Interviewer: The target is a TonB-dependent receptor domain-containing protein from an uncultured Desulfobacter species. Its sequence is: MDEVRKLGVEFSVEKKNFLIEGLGAMGSITYTDAEIVKNTNYPESEGKSFPRVPEWTVNTVLSYSPIQDLSIVVGGRYASKPYGDLDNSDNVEGVYGSYDSYLVFDTKIVYTFLKNWKMSLGVDNITAELYHNSHPYPRRTYSAMLEAAF

The binder is a nanobody, starting as: QVQLQESGGGLVQAGGSLRVSCAASGRTFSTYVMAWFRQAPGKEREFLAAMHGDTTLGYGDSVRGRFTISRDYAKNSVDLQLDGLRPEDTAVYYCAALRKPHYYRYSIMYDYWGQGTQVTVSS

Modelled complex:
Amino acid sequence: MDEVRKLGVEFSVEKKNFLIEGLGAMGSITYTDAEIVKNTNYPESEGKSFPRVPEWTVNTVLSYSPIQDLSIVVGGRYASKPYGDLDNSDNVEGVYGSYDSYLVFDTKIVYTFLKNWKMSLGVDNITAELYHNSHPYPRRTYSAMLEAAF
Amino acid sequence: QVQLQESGGGLVQAGGSLRVSCAASGRTFSTYVMAWFRQAPGKEREFLAAMHGDTTLGYGDSVRGRFTISRDYAKNSVDLQLDGLRPEDTAVYYCAALRKPHYYRYSIMYDYWGQGTQVTVSS
Repeated sequence: MDEVRKLGVEFSVEKKNFLIEGLGAMGSITYTDAEIVKNTNYPESEGKSFPRVPEWTVNTVLSYSPIQDLSIVVGGRYASKPYGDLDNSDNVEGVYGSYDSYLVFDTKIVYTFLKNWKMSLGVDNITAELYHNSHPYPRRTYSAMLEAAF
Repeated sequence: QVQLQESGGGLVQAGGSLRVSCAASGRTFSTYVMAWFRQAPGKEREFLAAMHGDTTLGYGDSVRGRFTISRDYAKNSVDLQLDGLRPEDTAVYYCAALRKPHYYRYSIMYDYWGQGTQVTVSS
């Protein structure tokens, strides 16, 4: 692949303390046009979309801190389906080897206690969406962390 | 386990440029979304940029057009080029990693962090 041109536009927003104190929201939306400009090894790909780059992505977070020591966070992530090949003929989804669109939600709770301790609990991909970037990504995943700083 | 180490901070005059680097393994860069944040005294960590593999995912609003994230294969790093620096860009710059194909702008979503590198911009 000799030359690729990527052009994009991103819009983002953040609002703290909307509706009630301690409630925040942020998000972004990105459009990307990635074009194969020159490919000596496969000239038919010239003018096609560069593989594995989604045209649209959305990134959102909603957070709430009802008290100083507690944060509750929900994240949302969306990507449109990219092409998987140089001739932009791939239309396969939902299987090993595919490149999928997805809409996934993640959650995390962080609690600080006894001045020096932090506990984090998380659930990633809470709807257990099956999606692939050639290989399947983890479905619903649970996590816990306990950290101390003295 | 993900190990991240920032370098390249220092003192620079307003209007100047600086390049900060986040060293990690090549497997880390293919598996994790890599992001840069900064934190000025008394402020929360602010999102600057994210990428995965060779793909730029997004930039923070305050730095779009001035900062550029890139992968440096020779150094095994993800770099942030800081151009058009202003005194308000003075902060500790942090590298972070996230095990997902997509990024978040909110620092609490990231589990792995470097120790940071200080950037100071004089007027």

How does it sit?

Designer: Every structure and outcome here is a computed prediction, with nothing measured in the lab. The binder lays its CDR3 loop across the target's strands. Binder Tyr104, Tyr106, Ile108 and Met109 cover a largely nonpolar patch around target Met26, Val61 and Val73, while binder Pro101 rests among target Tyr102, Tyr131 and Tyr137. Binder Lys100, Arg105, Asp111 and framework Glu44 form salt bridges with target Asp124, Glu10, Lys108 and Lys16, respectively.

Interviewer: The first step is Pro101→Lys, Tyr103→Trp and Ile108→Gly, all in CDR3. What happens?

Designer: Predicted affinity falls sharply, so the start remains the parent sequence, the one each step builds on. The variant cannot be placed reliably. Putting a charge among the target's tyrosines and removing the side chain that covers target Val73 and Val110 could both hurt.

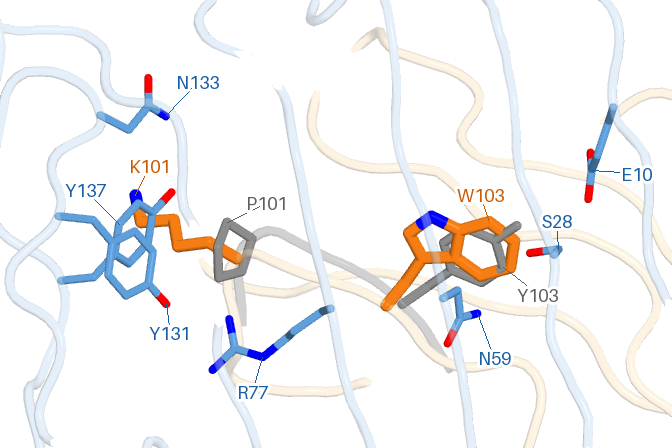
Pro101→Lys and Tyr103→Trp, overlaid on the earlier pose near target Asn59, Tyr131 and Tyr137, with old side chains gray, new ones orange and target residues blue. Only one of the repeated predictions is pictured each time, with dashes for its possible hydrogen bonds; some don't hold up in repeat predictions, and the text doesn't count them.

Interviewer: What about Tyr59→Phe in CDR2, with Tyr103→Val?

Designer: It is predicted to bind worse and is dropped. In the parent sequence, binder Tyr59 grazes target Glu10, and binder Tyr103 hydrogen bonds through its backbone to target Asn59. Valine could keep that bond, but the new pose is uncertain, leaving the loss unexplained.

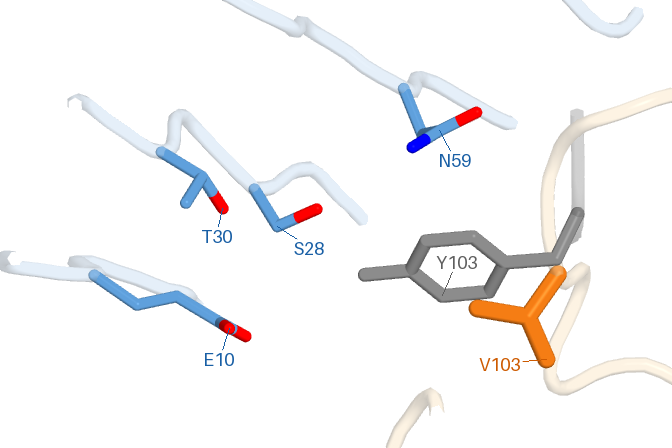
Tyr103→Val beside target Glu10, Ser28, Thr30 and Asn59.

Interviewer: And Tyr59→Lys with Ile108→Leu?

Designer: Predicted affinity rises, and this becomes the parent sequence. The lysine only brushes target Glu10, though their opposite charges may help. The leucine keeps the backbone hydrogen bond to target Lys108 but gives up isoleucine's packing against target Val73 and Val110. These contacts don't readily explain the gain.

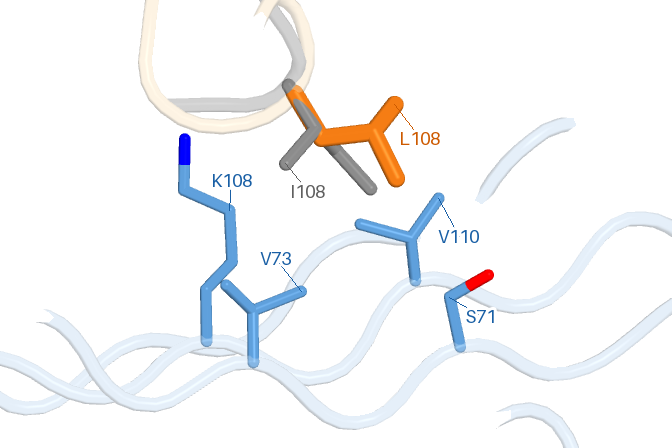
Ile108→Leu near target Val73, Lys108 and Val110.

Interviewer: How does Lys59→Tyr with Pro101→Ala fare?

Designer: The modelled interaction gets weaker, so neither is kept. The tyrosine makes no lasting contact. Alanine touches target Tyr102 and Tyr137, where proline touches target Tyr131 and Tyr137, and neighbouring binder residues lose hydrogen bonds to target Val58 and Glu10. Proline's rigid ring may help hold the loop in shape.

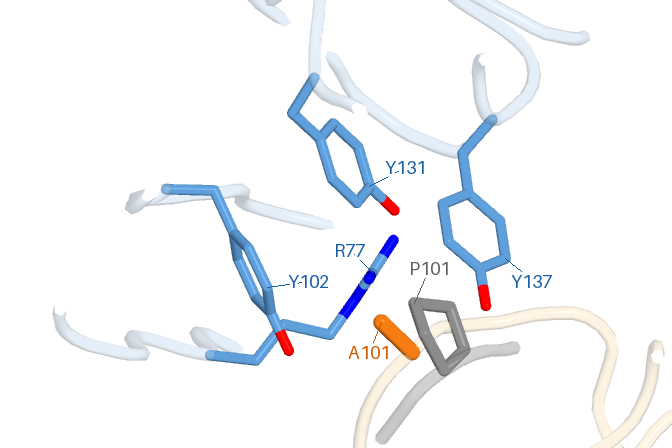
Pro101→Ala among target Tyr102, Tyr131 and Tyr137.

Interviewer: What do Tyr104→Asn and Tyr106→Phe do?

Designer: This variant is predicted to bind better, and both mutations carry forward. Asparagine hydrogen bonds to target Asn59, replacing tyrosine's contacts with target Val61, Gly75 and Asp106. Phenylalanine stays on target Met26 and Val61 but moves from target Ser63 and Val73 toward Gly27, Ser28 and Asn59. Losing the hydroxyl may let the ring settle there, though either mutation could supply the gain.

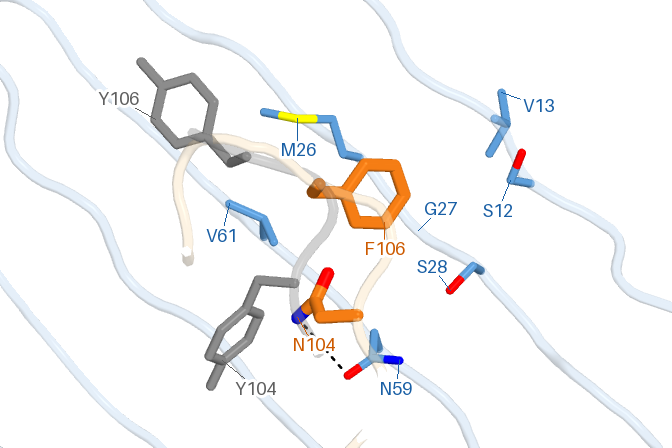
Tyr106→Phe and Tyr104→Asn by target Met26, Ser28, Asn59 and Val61.

Interviewer: Next come His102→Tyr and Leu108→Trp.

Designer: Predicted affinity is much lower, and the parent sequence stands. The binder adopts a different pose. Histidine's hydrogen bonds to target Asn59 and Tyr102 give way to tyrosine's bond with target Asp124. Tryptophan lies over target Gly24, Ala25, Met26 and Ser63, without the backbone bond to target Lys108. The larger rings may not fit the earlier arrangement.

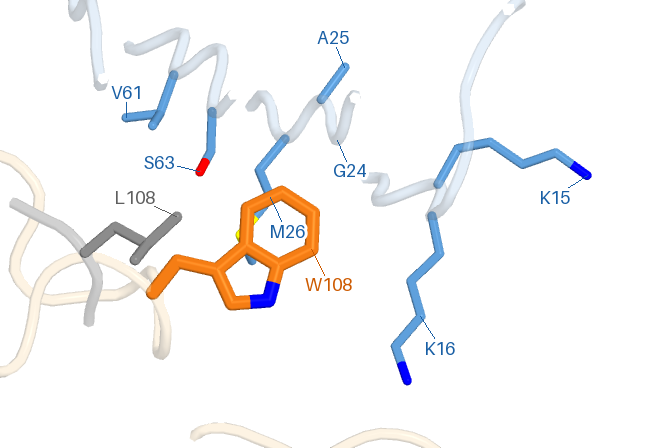
Leu108→Trp near target Gly24, Ala25, Met26 and Ser63.

Interviewer: What follows from His102→Ser with Phe106→Tyr?

Designer: The pair is inferior by the score and is set aside. The short serine hardly reaches target Asn59 and Tyr102, histidine's hydrogen-bond partners. The new tyrosine returns to target Ser63 and Val73, and the pose shifts, bringing binder Lys100 near target Arg77, where like charges may repel.

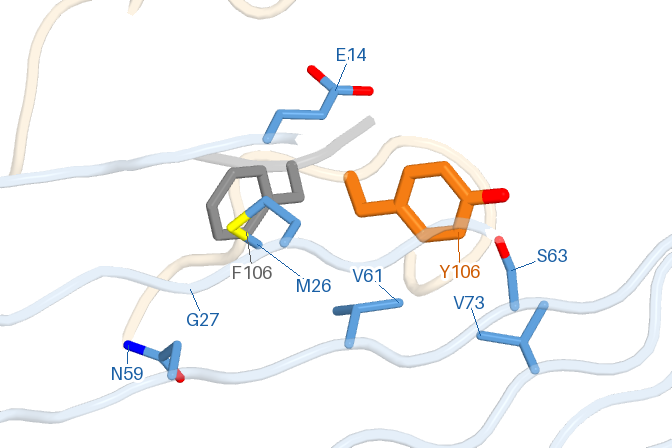
Phe106→Tyr with target Met26, Val61, Ser63 and Val73.

Interviewer: And if His102→Ser comes with Lys59→Tyr?

Designer: The modelled interaction gets far weaker, and both are discarded. Binder position 59 has no stable contact either way. Serine again fails to replace histidine's bonds, and binder Asn104 again lets go of target Asn59. In this parent sequence, the histidine may support the asparagine's placement.

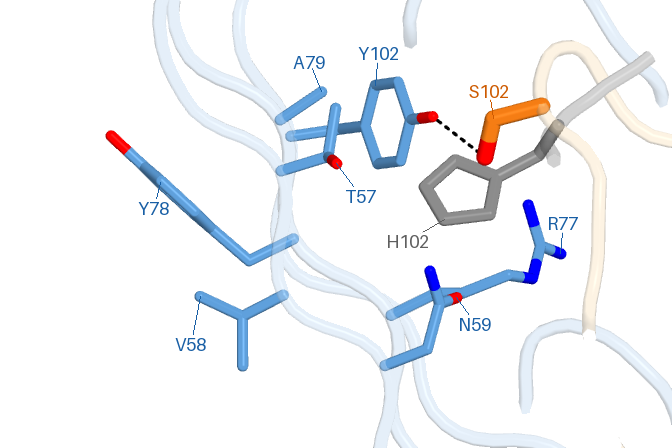
His102→Ser near target Thr57, Asn59, Arg77 and Tyr102.

Interviewer: What about Tyr110→Leu and Tyr112→Phe, at the end of CDR3?

Designer: Predicted affinity falls steeply, so both tyrosines stay. Binder Tyr110 makes a backbone hydrogen bond to target Lys108, and binder Tyr112 leans on target Met145. The variant has no dependable pose, so I can only suggest that these residues brace the loop's base.

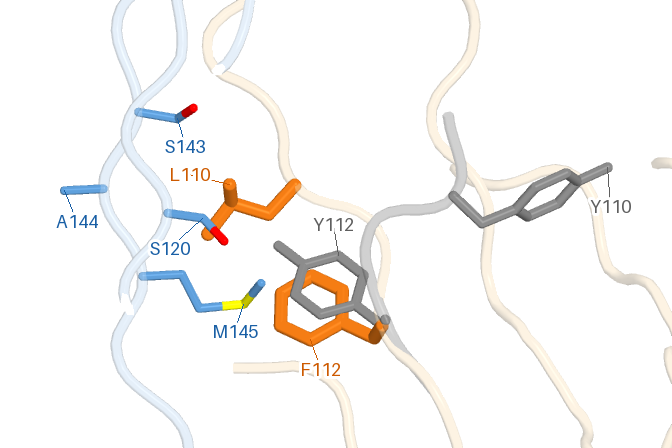
Tyr110→Leu and Tyr112→Phe, overlaid on the earlier pose near target Ser143 and Met145.

Interviewer: The next step pairs Asn104→Tyr with Leu108→Val.

Designer: It is predicted to bind much worse and is not kept. Tyrosine trades the hydrogen bond with target Asn59 for one with target Asp106. Valine touches target Val73 instead of Met26, keeping the backbone bond. Binder Tyr103 and Arg105 lose packing against target Glu10, but binder Asp111 gains a salt bridge, so the contacts don't explain so large a loss.

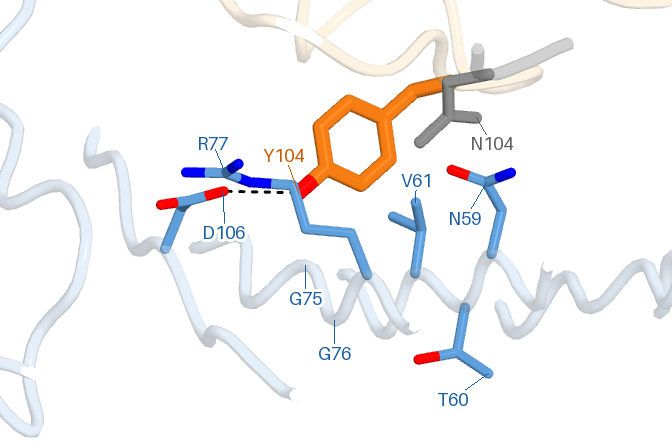
Asn104→Tyr among target Asn59, Val61, Gly75 and Asp106.

Interviewer: How about Tyr103→Glu, Leu108→Phe and Tyr110→Lys?

Designer: That variant is far inferior by the score, and the parent sequence holds. No trustworthy pose emerges. Binder Tyr103 normally lies against target Glu10 and hydrogen bonds to it, so a glutamate there could be repelled, although the other mutations may contribute.

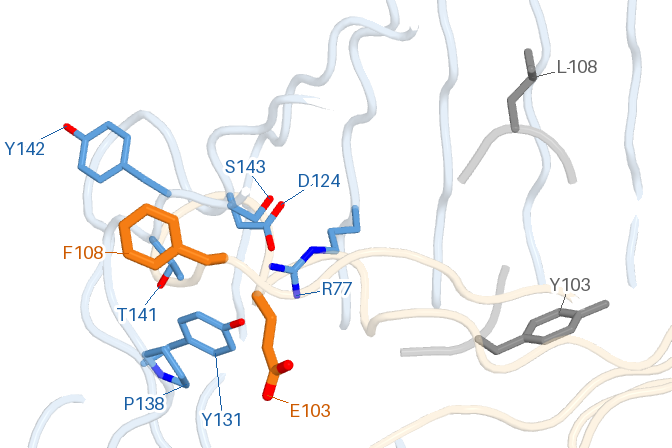
Leu108→Phe and Tyr103→Glu, overlaid on the earlier pose, with target Arg77, Asp124, Tyr131 and Pro138.

Interviewer: And Leu57→Ile in CDR2, with Arg105→Tyr and Phe106→Tyr?

Designer: Predicted affinity is far lower, so none survives. The isoleucine only skims target Glu10. Binder position 105 exchanges its salt bridge with that glutamate for a hydrogen bond, probably a poorer match for the charge. Binder Tyr106 again sits toward target Ser63, now bonding to it, while binder Asn104 loses target Asn59.

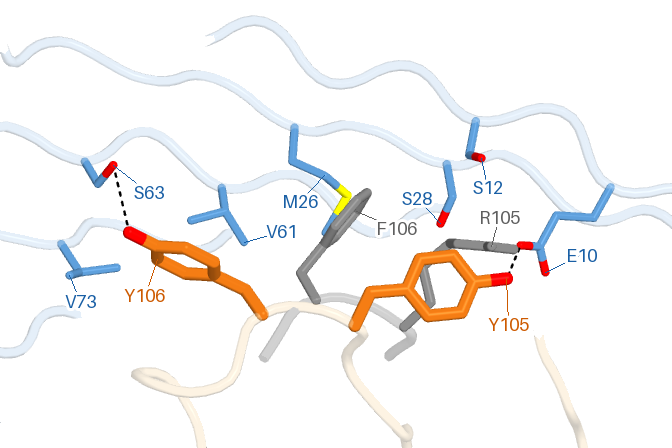
Phe106→Tyr and Arg105→Tyr by target Glu10, Met26, Val61 and Ser63.

Interviewer: What comes of Leu98→Ile, His102→Ser and Asn104→Tyr, all in CDR3?

Designer: The modelled interaction gets stronger, giving a new parent sequence. Binder position 98 stays clear of the target, and the serine rests against target Arg77. The tyrosine spans target Val61, Gly75 and Arg77 and hydrogen bonds to target Asp106. The pose shifts, letting binder Thr31 and His52 bond to target Tyr137. Both the serine and the tyrosine appear in earlier losing steps, so context seems to matter. Perhaps the small residue makes room for the ring, or the isoleucine reshapes the loop.

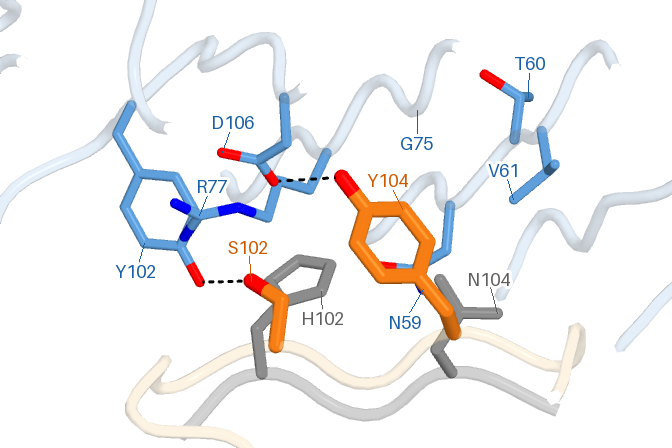
His102→Ser and Asn104→Tyr near target Val61, Gly75, Arg77 and Asp106.

Interviewer: From there, what do Ser102→Gln and Tyr104→Ile give?

Designer: Predicted affinity falls a long way, and neither is adopted. Glutamine gains a hydrogen bond to target Tyr102, but isoleucine holds none of tyrosine's contacts, plausibly for lack of reach and a polar tip. The binder shifts, and its Thr31 and His52 lose their bonds to target Tyr137.

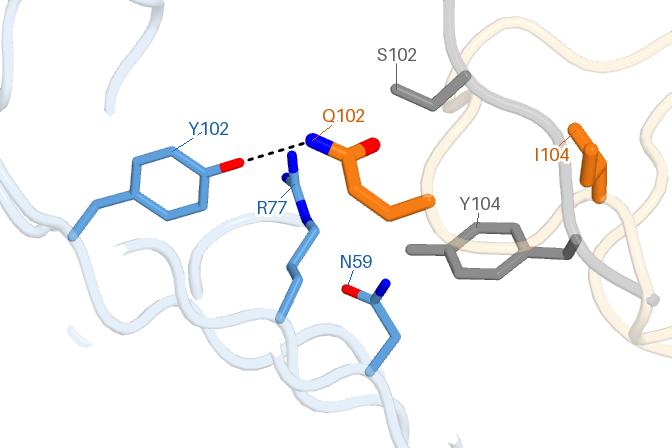
Tyr104→Ile and Ser102→Gln near target Asn59, Arg77 and Tyr102, with the old binder overlaid on the new pose.

Interviewer: Then Lys100→His with Tyr110→Glu?

Designer: The variant is predicted to bind far worse and is dropped. Its placement is unreliable, but the shorter, mostly neutral histidine would probably forfeit lysine's salt bridge to target Asp124. Binder Tyr110 only lightly touches target Lys108, so any harm from replacing it may come through loop shape.

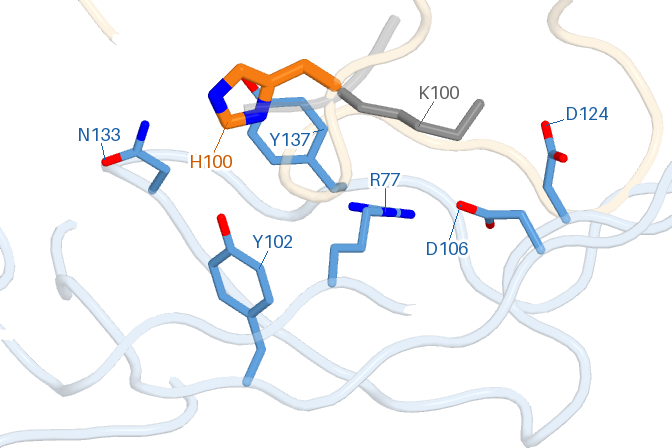
Lys100→His, overlaid on the earlier pose near target Arg77, Asp106 and Asp124.

Interviewer: What happens with Tyr103→Met and Asp111→Leu?

Designer: The modelled interaction becomes much weaker, leaving the parent sequence in place. Methionine lies against target Asn59, Val61 and Gly75 through Arg77, without tyrosine's hydrogen bonds to target Glu10 and Ser28. Leucine meets target Met145 and removes a like charge near target Asp124, but sacrifices the salt bridge to target Lys108. The pose shifts, and the added packing apparently cannot repay the lost polar contacts.

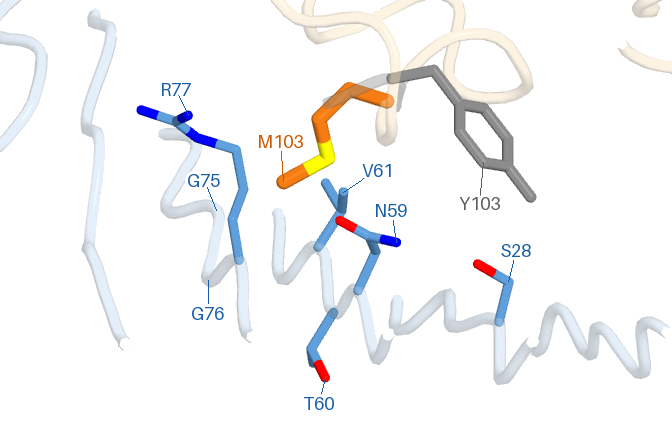
Tyr103→Met beside target Ser28, Asn59, Val61 and Arg77.

Interviewer: And Ser30→Ala with Thr31→Ser, in CDR1?

Designer: Predicted affinity is essentially unchanged, and the parent sequence is retained. Binder position 30 is marginal to the interface either way. Binder Ser31 loses threonine's packing against target His135 but keeps both the packing and the backbone bond with target Tyr137, which may be why little changes.

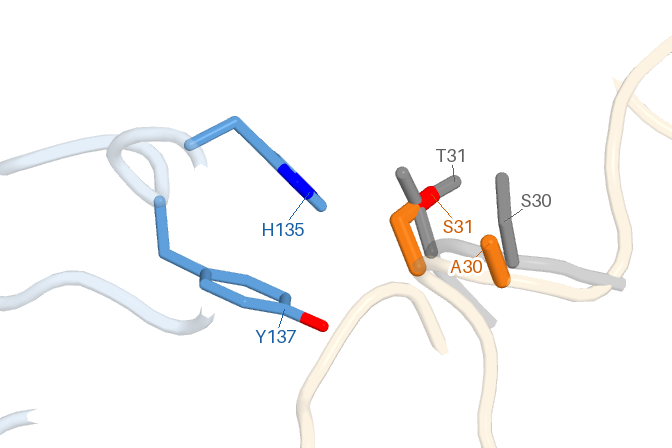
Thr31→Ser and Ser30→Ala beside target His135 and Tyr137.

Interviewer: Which design comes out best overall?

Designer: The current parent sequence, which carries Tyr59→Lys, Leu98→Ile, His102→Ser, Tyr106→Phe and Ile108→Leu. It is predicted to bind far better than the start, with a confidently modelled interface. Its sequence is: QVQLQESGGGLVQAGGSLRVSCAASGRTFSTYVMAWFRQAPGKEREFLAAMHGDTTLGKGDSVRGRFTISRDYAKNSVDLQLDGLRPEDTAVYYCAAIRKPSYYRFSLMYDYWGQGTQVTVSS

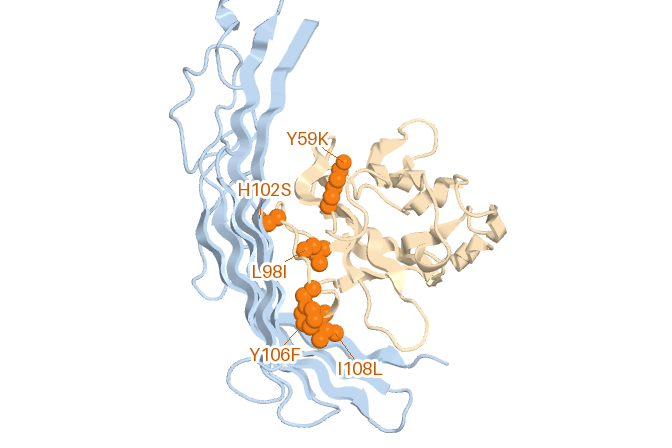
The final complex, with the target pale blue, the binder pale orange and side chains that differ from the start as orange spheres.

Interviewer: So what does this target want from a binder?

Designer: The predictions favor a CDR3 with a nonpolar centre and matched charges around it. Binder Phe106, Leu108 and Met109 cover the patch formed by target Met26, Val61 and Val73. Positive side chains at binder positions 100 and 105 meet target Asp124 and Glu10, and a negative one at 111 meets target Lys108.

They also favor tyrosines at binder positions 103 and 104, which combine packing with hydrogen bonds to target Glu10 and Asp106, and proline at 101 against the target's tyrosines, where binder Thr31 and His52 add support. Binder positions 102 and 104 seem best chosen together: histidine with asparagine, or serine with tyrosine alongside Ile98.

The predictions disfavor variants that remove those salt bridges, replace binder Tyr103 or Tyr110, restore the hydroxyl at 106, or put glycine, valine or an aromatic ring at 108. Every step changes several residues, so each of these preferences is an inference from combinations.